Nanobody design against a cyanobacterial ferredoxin

The target is a (2Fe-2S) ferredoxin from Cyanophyceae.

Target sequence: MASSYQVRLYNQAEGIDKTFEVPDATSILETAEEQGMELPYSCRQGICSTCTVKTILQGRGYANEGEVDQSEGSALSEEQIAQGYVLICIAHPLSNCVFETHKEVEVLN

Starting nanobody, numbered sequentially along the chain: DVQLQESGGGLVQAGGSLRLSCAASGSGFSFQSMGWWRQAPGKEREFVARIDFLGGTDLADSVKGRFTISIDSAENTLALQMNRLKPEDTAVYYCFAVLRSRYWGQGTQVTVSS

Structure prediction before any mutation:
Amino acid sequence: MASSYQVRLYNQAEGIDKTFEVPDATSILETAEEQGMELPYSCRQGICSTCTVKTILQGRGYANEGEVDQSEGSALSEEQIAQGYVLICIAHPLSNCVFETHKEVEVLN
Amino acid sequence: DVQLQESGGGLVQAGGSLRLSCAASGSGFSFQSMGWWRQAPGKEREFVARIDFLGGTDLADSVKGRFTISIDSAENTLALQMNRLKPEDTAVYYCFAVLRSRYWGQGTQVTVSS
């Protein structure tokens, strides 16, 4: 059964606050671009970190929120994924999600 | 690959308590989140509770105030304390964990009799 989830992309410094539905078969980045958004990307294959965003977890009240399938990507370590970093060029939501965009700098070494 | 193993299910009278555990093993040790879903016969699975890496928790409205979720991060062991159980809580309870994708356990049966 195909599902879709509400995804909110937020970044105050970049003037971004937009919410849209992402089908589970479409990447978050691709859907955002269909909405006219311009977001960072390079490889689109999950092997670089340019498209990194960070899950905003609000604790109580966020049932099933913030979870993604990003198994197609390799650029983030398991620790970074556990801390809520997401490669939106290949990620598919598993729940409603809220992300802060433009987070590559936080995962660079 | 991640392996999840639930334990602690069983039969309990209404008003009683059970504590479920979920042990994680495999190549990944850090999870974005862990939690529980349940599925009663003939119903769609439903979310029960989640805890994230930072200790933030979410619980379904139907279990708030009765269930508590916790994690021992050193052992990757998840617990669900279920108090004041009702017959409506009867279900198979599945542990899940999210890393690169969502992983599921095999499920543990909880039966609450009146």

Every structure and binding outcome here comes from computation, and nothing was measured.

1. The binder bearing G56L/R102K was predicted to engage the target less tightly than the starting design. The changes put a bulky side chain in place of a flexible CDR2 glycine and swapped one positive residue for another in CDR3. Neither design could be placed reliably on the target, so there were no contacts to explain the difference. The starting design stayed as the current lead.

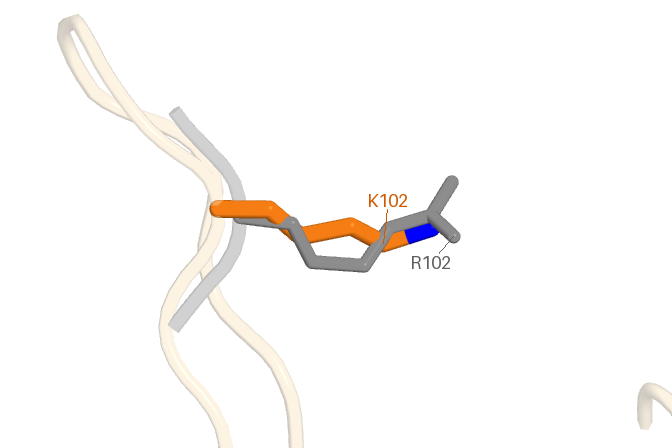
R102K, with the old binder overlaid on the new pose, the old side chain gray and the new one orange; target residues, blue in these close-ups, are too distant to be drawn here. Each close-up shows one of several predicted models, with close polar atoms joined by dashes; the text counts only contacts that most of the models share.

2. Following F29Y/V98H, predicted binding was reduced. Both changes added polarity, with a hydroxyl on the CDR1 ring and an imidazole replacing a small hydrophobic group in CDR3. The binder's position was again uncertain before and after, leaving the cause open, and the pair was dropped.

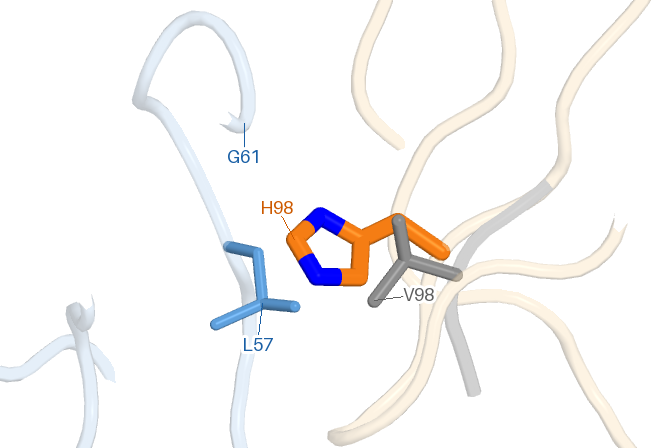
V98H with target L57 and G61, the old binder overlaid on the new pose.

3. The short version for F29S/S30Y: better predicted binding. This pair effectively moved an aromatic ring one step along CDR1, and the previously unplaced binder now had a credible pose. Y30 lay against target E79, in a helix, while S29 made no consistent contact. A tyrosine ring can cover the aliphatic part of a glutamate while leaving its own hydroxyl in water, which may have helped, though removing F29 could also have mattered. The variant became the current lead.

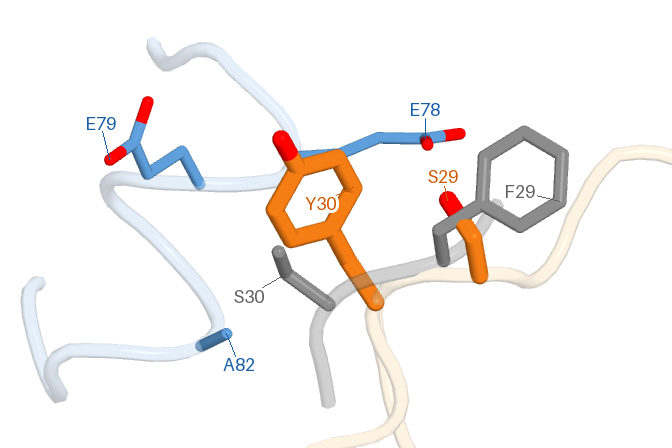
F29S/S30Y with target E78, E79 and A82.

4. Change: Q32K/L54F. Predicted effect on the binder's hold on the target: much looser. In the current lead, Q32 of CDR1 hydrogen-bonded to the backbone of target I81, and both it and L54 of CDR2 rested against target Y62. The variant had no dependable pose. Lysine may have been a poor substitute for the neutral amide, or phenylalanine may have crowded the space that leucine occupied. The two effects could not be separated, and neither change was kept.

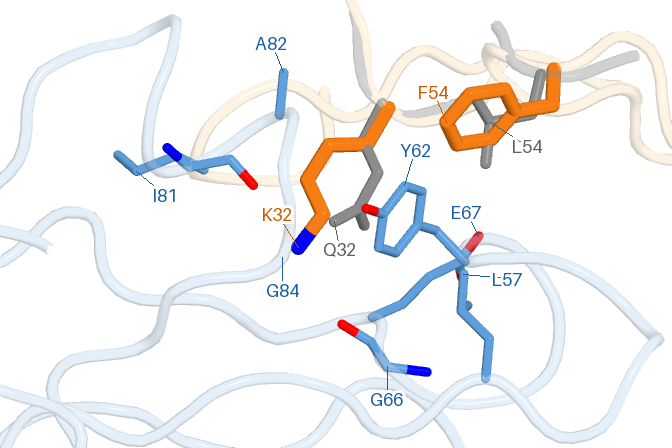
Q32K/L54F overlaid on the earlier pose, with target residues including L57, Y62, E67 and I81.

5. With F53V/R102I, the binder was predicted to engage the target far less tightly than the current lead. F53 in CDR2 had sat against target Y62 and A82. R102 in CDR3 had formed a salt bridge with target E67, and had both leaned on target L94 and hydrogen-bonded to its backbone. Valine offers much less surface than phenylalanine, and isoleucine can make neither of those polar interactions. Either loss could explain why the binder no longer settled on the target, and the pair was discarded.

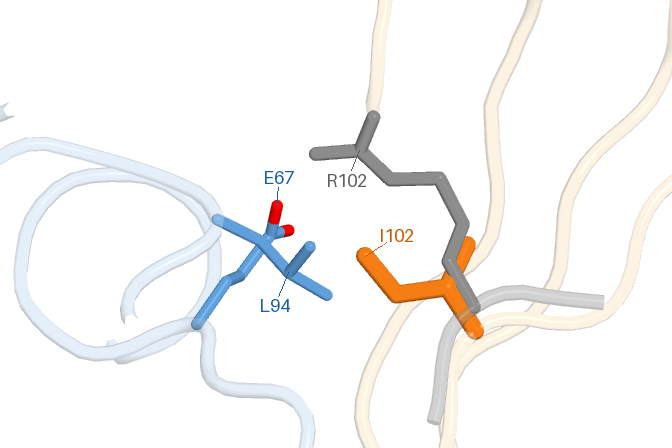
R102I overlaid on the earlier pose, with target E67 and L94.

6. After R100S, modelled binding was reduced. The CDR3 backbone at this position had hydrogen-bonded to the backbone of target Q70 and S71. The arginine also lay along target S71 and I81 and made hydrogen bonds to the backbone of target G73 and L76. Serine could in principle preserve the main-chain pairing, yet the pose became unreliable. Since this was a single change, the side chain itself mattered, probably because it was long enough to reach backbone carbonyls in the target loop. R100 stayed.

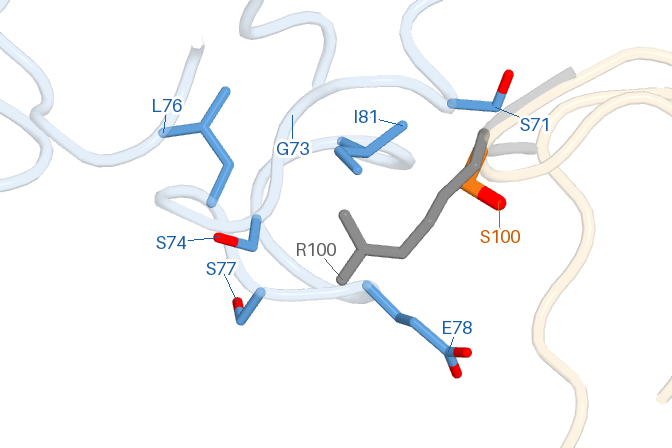
R100S overlaid on the earlier pose, with target residues including S71, G73, L76 and I81.

7. In short, F96Y/S101R was predicted to improve binding. Both positions are in CDR3. F96 had only grazed target E67, whereas Y96 pressed against it and formed a hydrogen bond, as the added hydroxyl allows. R101 kept serine's contact with target D69 and extended to target S71. A positive residue plausibly suits this acidic loop, although no salt bridge appeared there. Elsewhere, binder R50 gained contact with target E67, and binder F53 with target G84. Both changes were carried into the current lead.

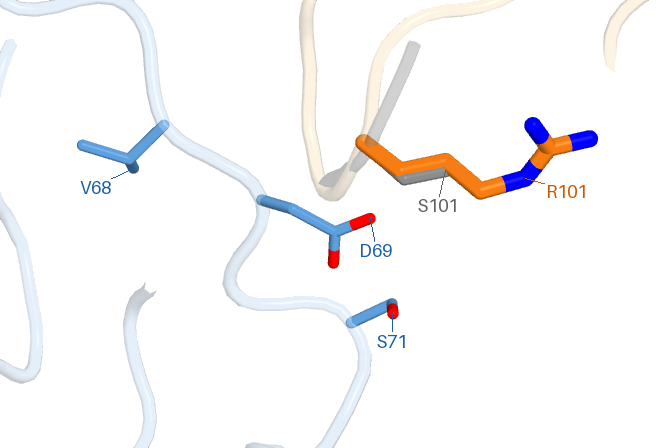
S101R with target V68, D69 and S71.

8. Change: G56I. Effect on the binder's computed hold: about the same. The CDR2 glycine had made no lasting contact, and isoleucine only brushed target L57. There was apparently room for a larger residue, but too little hydrophobic surface seemed to be buried to make a difference. The current lead kept G56.

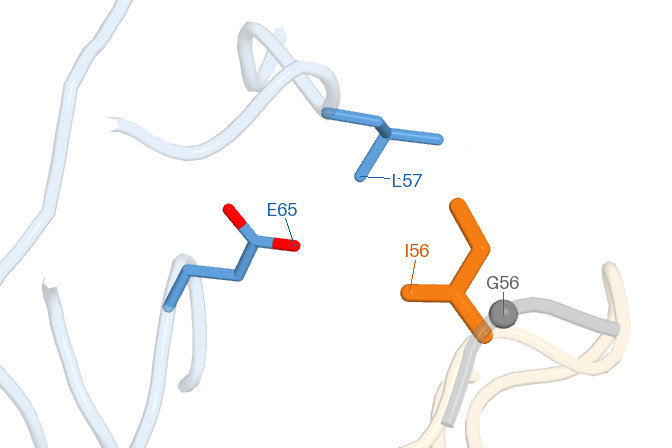
G56I with target L57 and E65.

9. The binder carrying L99I/R102S was predicted to engage the target much less tightly than the current lead, and its placement became uncertain. L99 in CDR3 had nestled against E78, I81 and A82 on the target helix, while R102 had rested on target L94. Isoleucine is as hydrophobic as leucine but branches closer to the backbone, which might have spoiled the fit. Serine, meanwhile, gave up arginine's reach and charge. Either could have been responsible, and both were left behind.

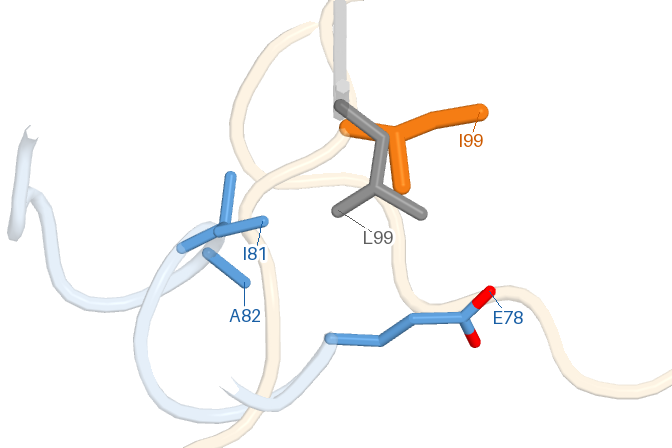
L99I overlaid on the earlier pose, with target E78, I81 and A82.

10. Following D58T/R101S, predicted binding was essentially unaltered. D58 in CDR2 had skimmed target A63 and N64, and threonine made no regular contact. Restoring serine at binder position 101 reduced the packing against target D69 and S71 to light contact with those residues and V68. This suggested that R101 was dispensable and that Y96 may have contributed more in variant 7, although D58T could have masked a loss. The current lead was unchanged.

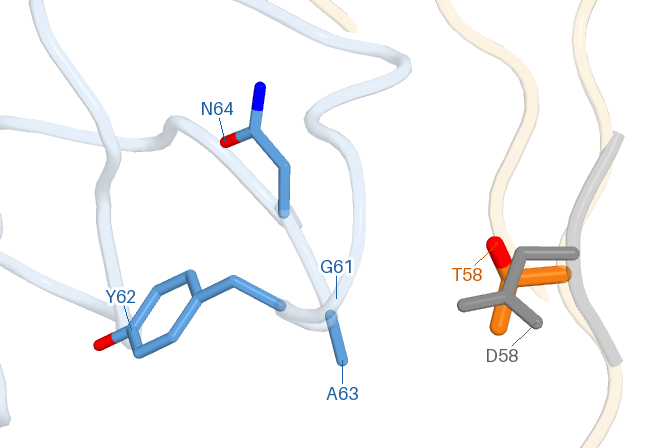
D58T with target G61, Y62, A63 and N64.

11. The short version for D58Y/L99G: much worse predicted binding. No convincing pose remained. D58 had been only marginally involved, near target A63 and N64, whereas glycine at binder position 99 removed the whole side chain that had fitted against target E78, I81 and A82. It probably made CDR3 more flexible too. That made L99G the stronger suspect, though it was not tested alone, and the variant was set aside.

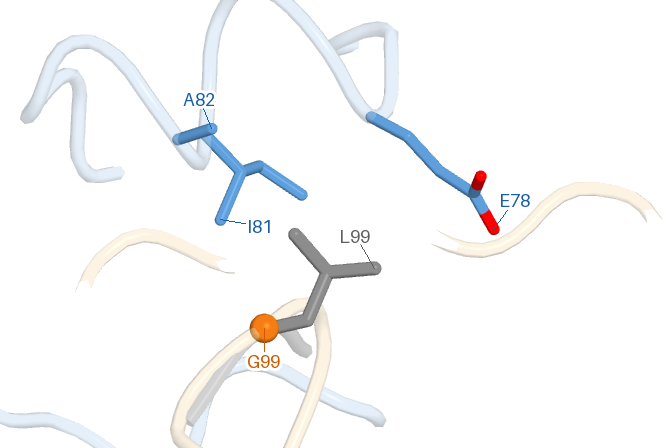
L99G overlaid on the earlier pose, with target E78, I81 and A82.

12. Change: S27T/D58Y. Effect on the predicted hold: neither appreciably tighter nor looser. In CDR1, a faint contact between S27 and target E78 became a hydrogen bond from T27. Y58 lay against target G61 and Y62, replacing aspartate's slight contact with A63 and N64. However, binder R50 and Y96 both stopped packing against target E67, so gains and losses may have cancelled. The pair was not adopted, but the tolerance of Y58 here pointed further toward L99G as the problem in variant 11.

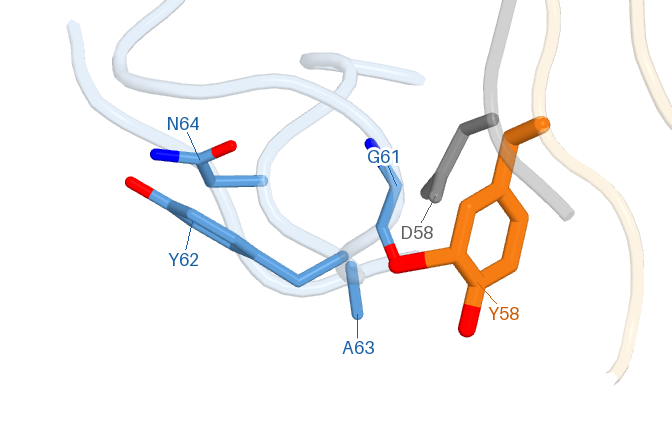
D58Y with target G61, Y62, A63 and N64.

13. The binder bearing F53W was expected to engage the target about as tightly as the current lead. Tryptophan covered the same target residues as phenylalanine: A82 and Q83 in the helix, and G84 just beyond it. Alanine and glycine leave a shallow surface that plausibly suits a flat ring, and the larger ring found no additional partner. F53 was retained.

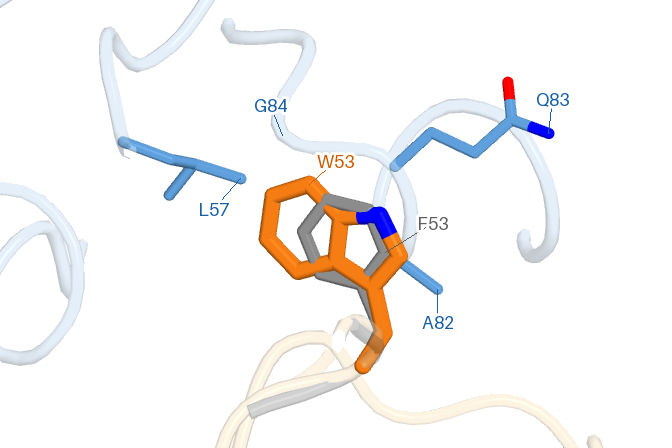
F53W with target L57, A82, Q83 and G84.

14. Following L59Q/R102T, computed binding was sharply reduced, and the binder lost its defined position. L59 in CDR2 had made no persistent target contact, while R102 had lain against target L94. Threonine is short and uncharged, so losing the arginine was the more direct explanation, though L59Q could have affected the nanobody's own structure. Lysine, isoleucine, serine and threonine at position 102 had now all appeared in weaker predicted binders, always alongside another change. The current lead stood.

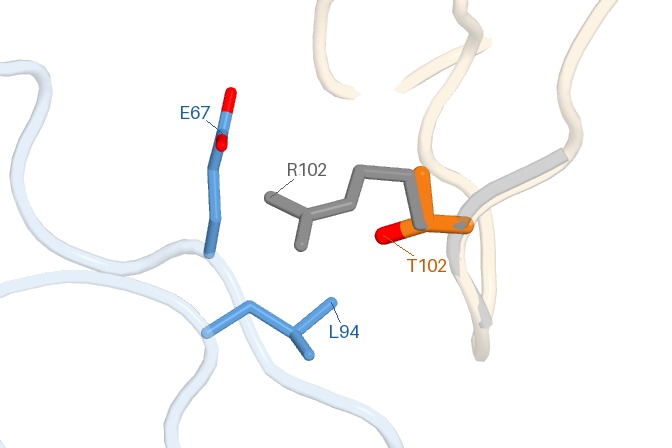
R102T overlaid on the earlier pose, with target E67 and L94.

15. For S33G/R101Y, the short answer was much worse modelled binding, with no trustworthy pose. S33 in CDR1 had hydrogen-bonded to target E67, and glycine has no hydroxyl to do that. R101 had rested against target D69 and S71. Serine had been tolerated at position 101, so losing the charge seemed an insufficient explanation. The missing S33 hydrogen bond or an awkward fit for the tyrosine ring was more plausible. Neither change went forward.

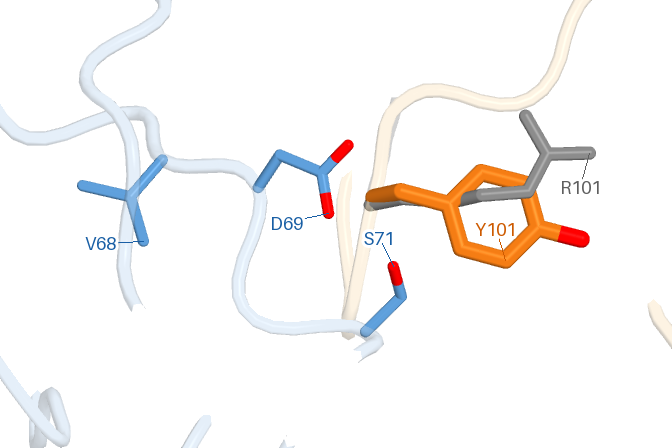
R101Y with target V68, D69 and S71.

16. Change: F53L/L99Y. Effect on the modelled hold: looser. L53 lost the contacts that phenylalanine had made with target A82, Q83 and G84. Y99 still met target E78 but no longer lay against I81 and A82. The binder shifted, so that its Q32 touched target Y62 and hydrogen-bonded to the backbone of target I81, while its R50 bonded to the backbone of target A63. These new contacts apparently did not make up for the lost packing on the helix, and the variant was not kept.

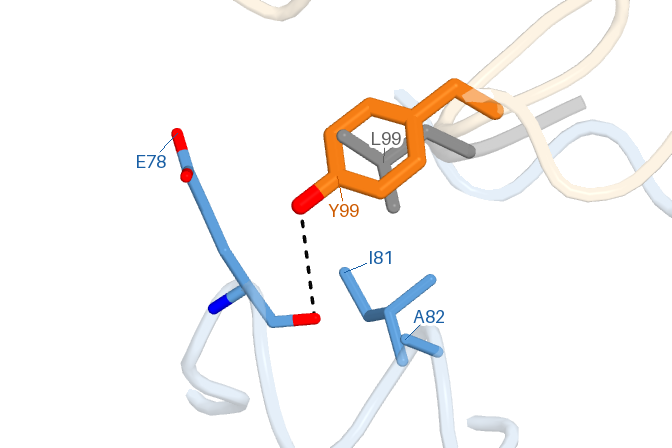
L99Y with target E78, I81 and A82.

17. The binder bearing Q32Y was predicted to engage the target more tightly than the current lead. Q32 in CDR1 had hovered at the edge of contact with target E65, G66, E67, I81 and A82. Tyrosine fitted against target T55, G66, E67, A82 and G84, and hydrogen-bonded to the backbone of E65 and G66. Its ring seemed to fill the space between loop and helix while supplying a polar tip for the exposed backbone. Binder R50 and Y96 lost their packing against target E67, but this single change still gave a net predicted gain and was kept.

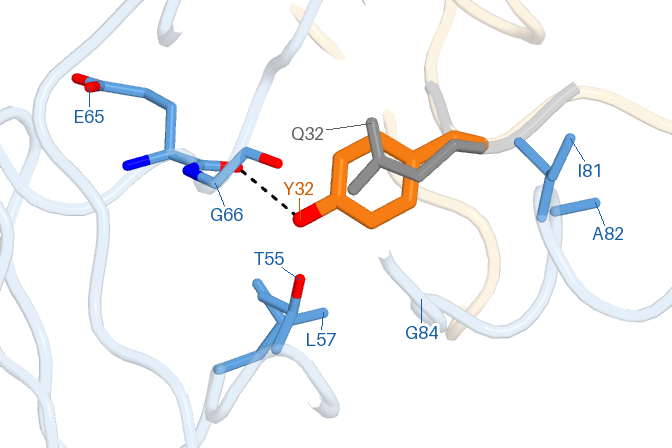
Q32Y with target residues including T55, E65, G66, A82 and G84.

The best design overall was variant 17, carrying F29S/S30Y/Q32Y/F96Y/S101R. It was predicted to bind far better than the start, with moderate confidence in the modelled interface.

Final sequence: DVQLQESGGGLVQAGGSLRLSCAASGSGSYFYSMGWWRQAPGKEREFVARIDFLGGTDLADSVKGRFTISIDSAENTLALQMNRLKPEDTAVYYCYAVLRRRYWGQGTQVTVSS

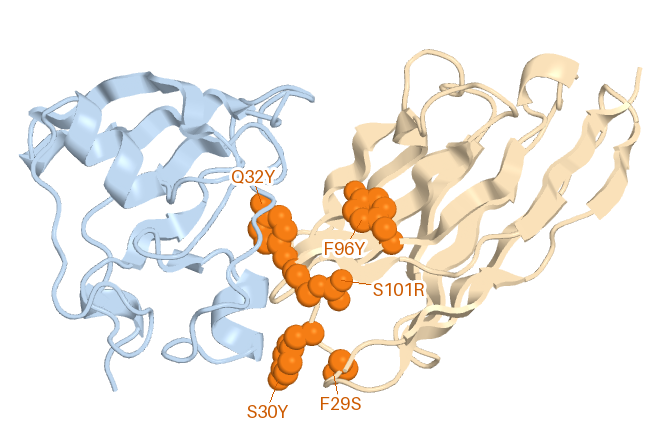
The whole final complex, with the target pale blue, the binder pale orange and the side chains that differ from the start as orange spheres.

The predictions favored a binder that covered both the target's acidic loop around E67 and its E78 to Q83 helix. Between them, tyrosine at binder position 32 gave the only predicted gain traceable to a single change. Target E67 took hydrogen bonds from binder S33 and Y96 and a salt bridge from R102, which also contacted target L94, while binder R50 paired with target E65. Binder position 100 favored a long arginine reaching the target backbone around L76. On the helix, the models favored leucine at binder position 99 against I81 and A82, phenylalanine or tryptophan at 53 over A82 to G84, and Y30, introduced together with S29, against E79.

The clearest thing to avoid was shortening R100. Replacing R102, L99 or S33, putting a non-aromatic residue at 53, or combining K32 with F54 also accompanied weaker predicted binding, though that evidence came only from paired changes. Binder positions 27, 56 and 58 tolerated some substitutions, but the extra contacts they made brought no predicted gain.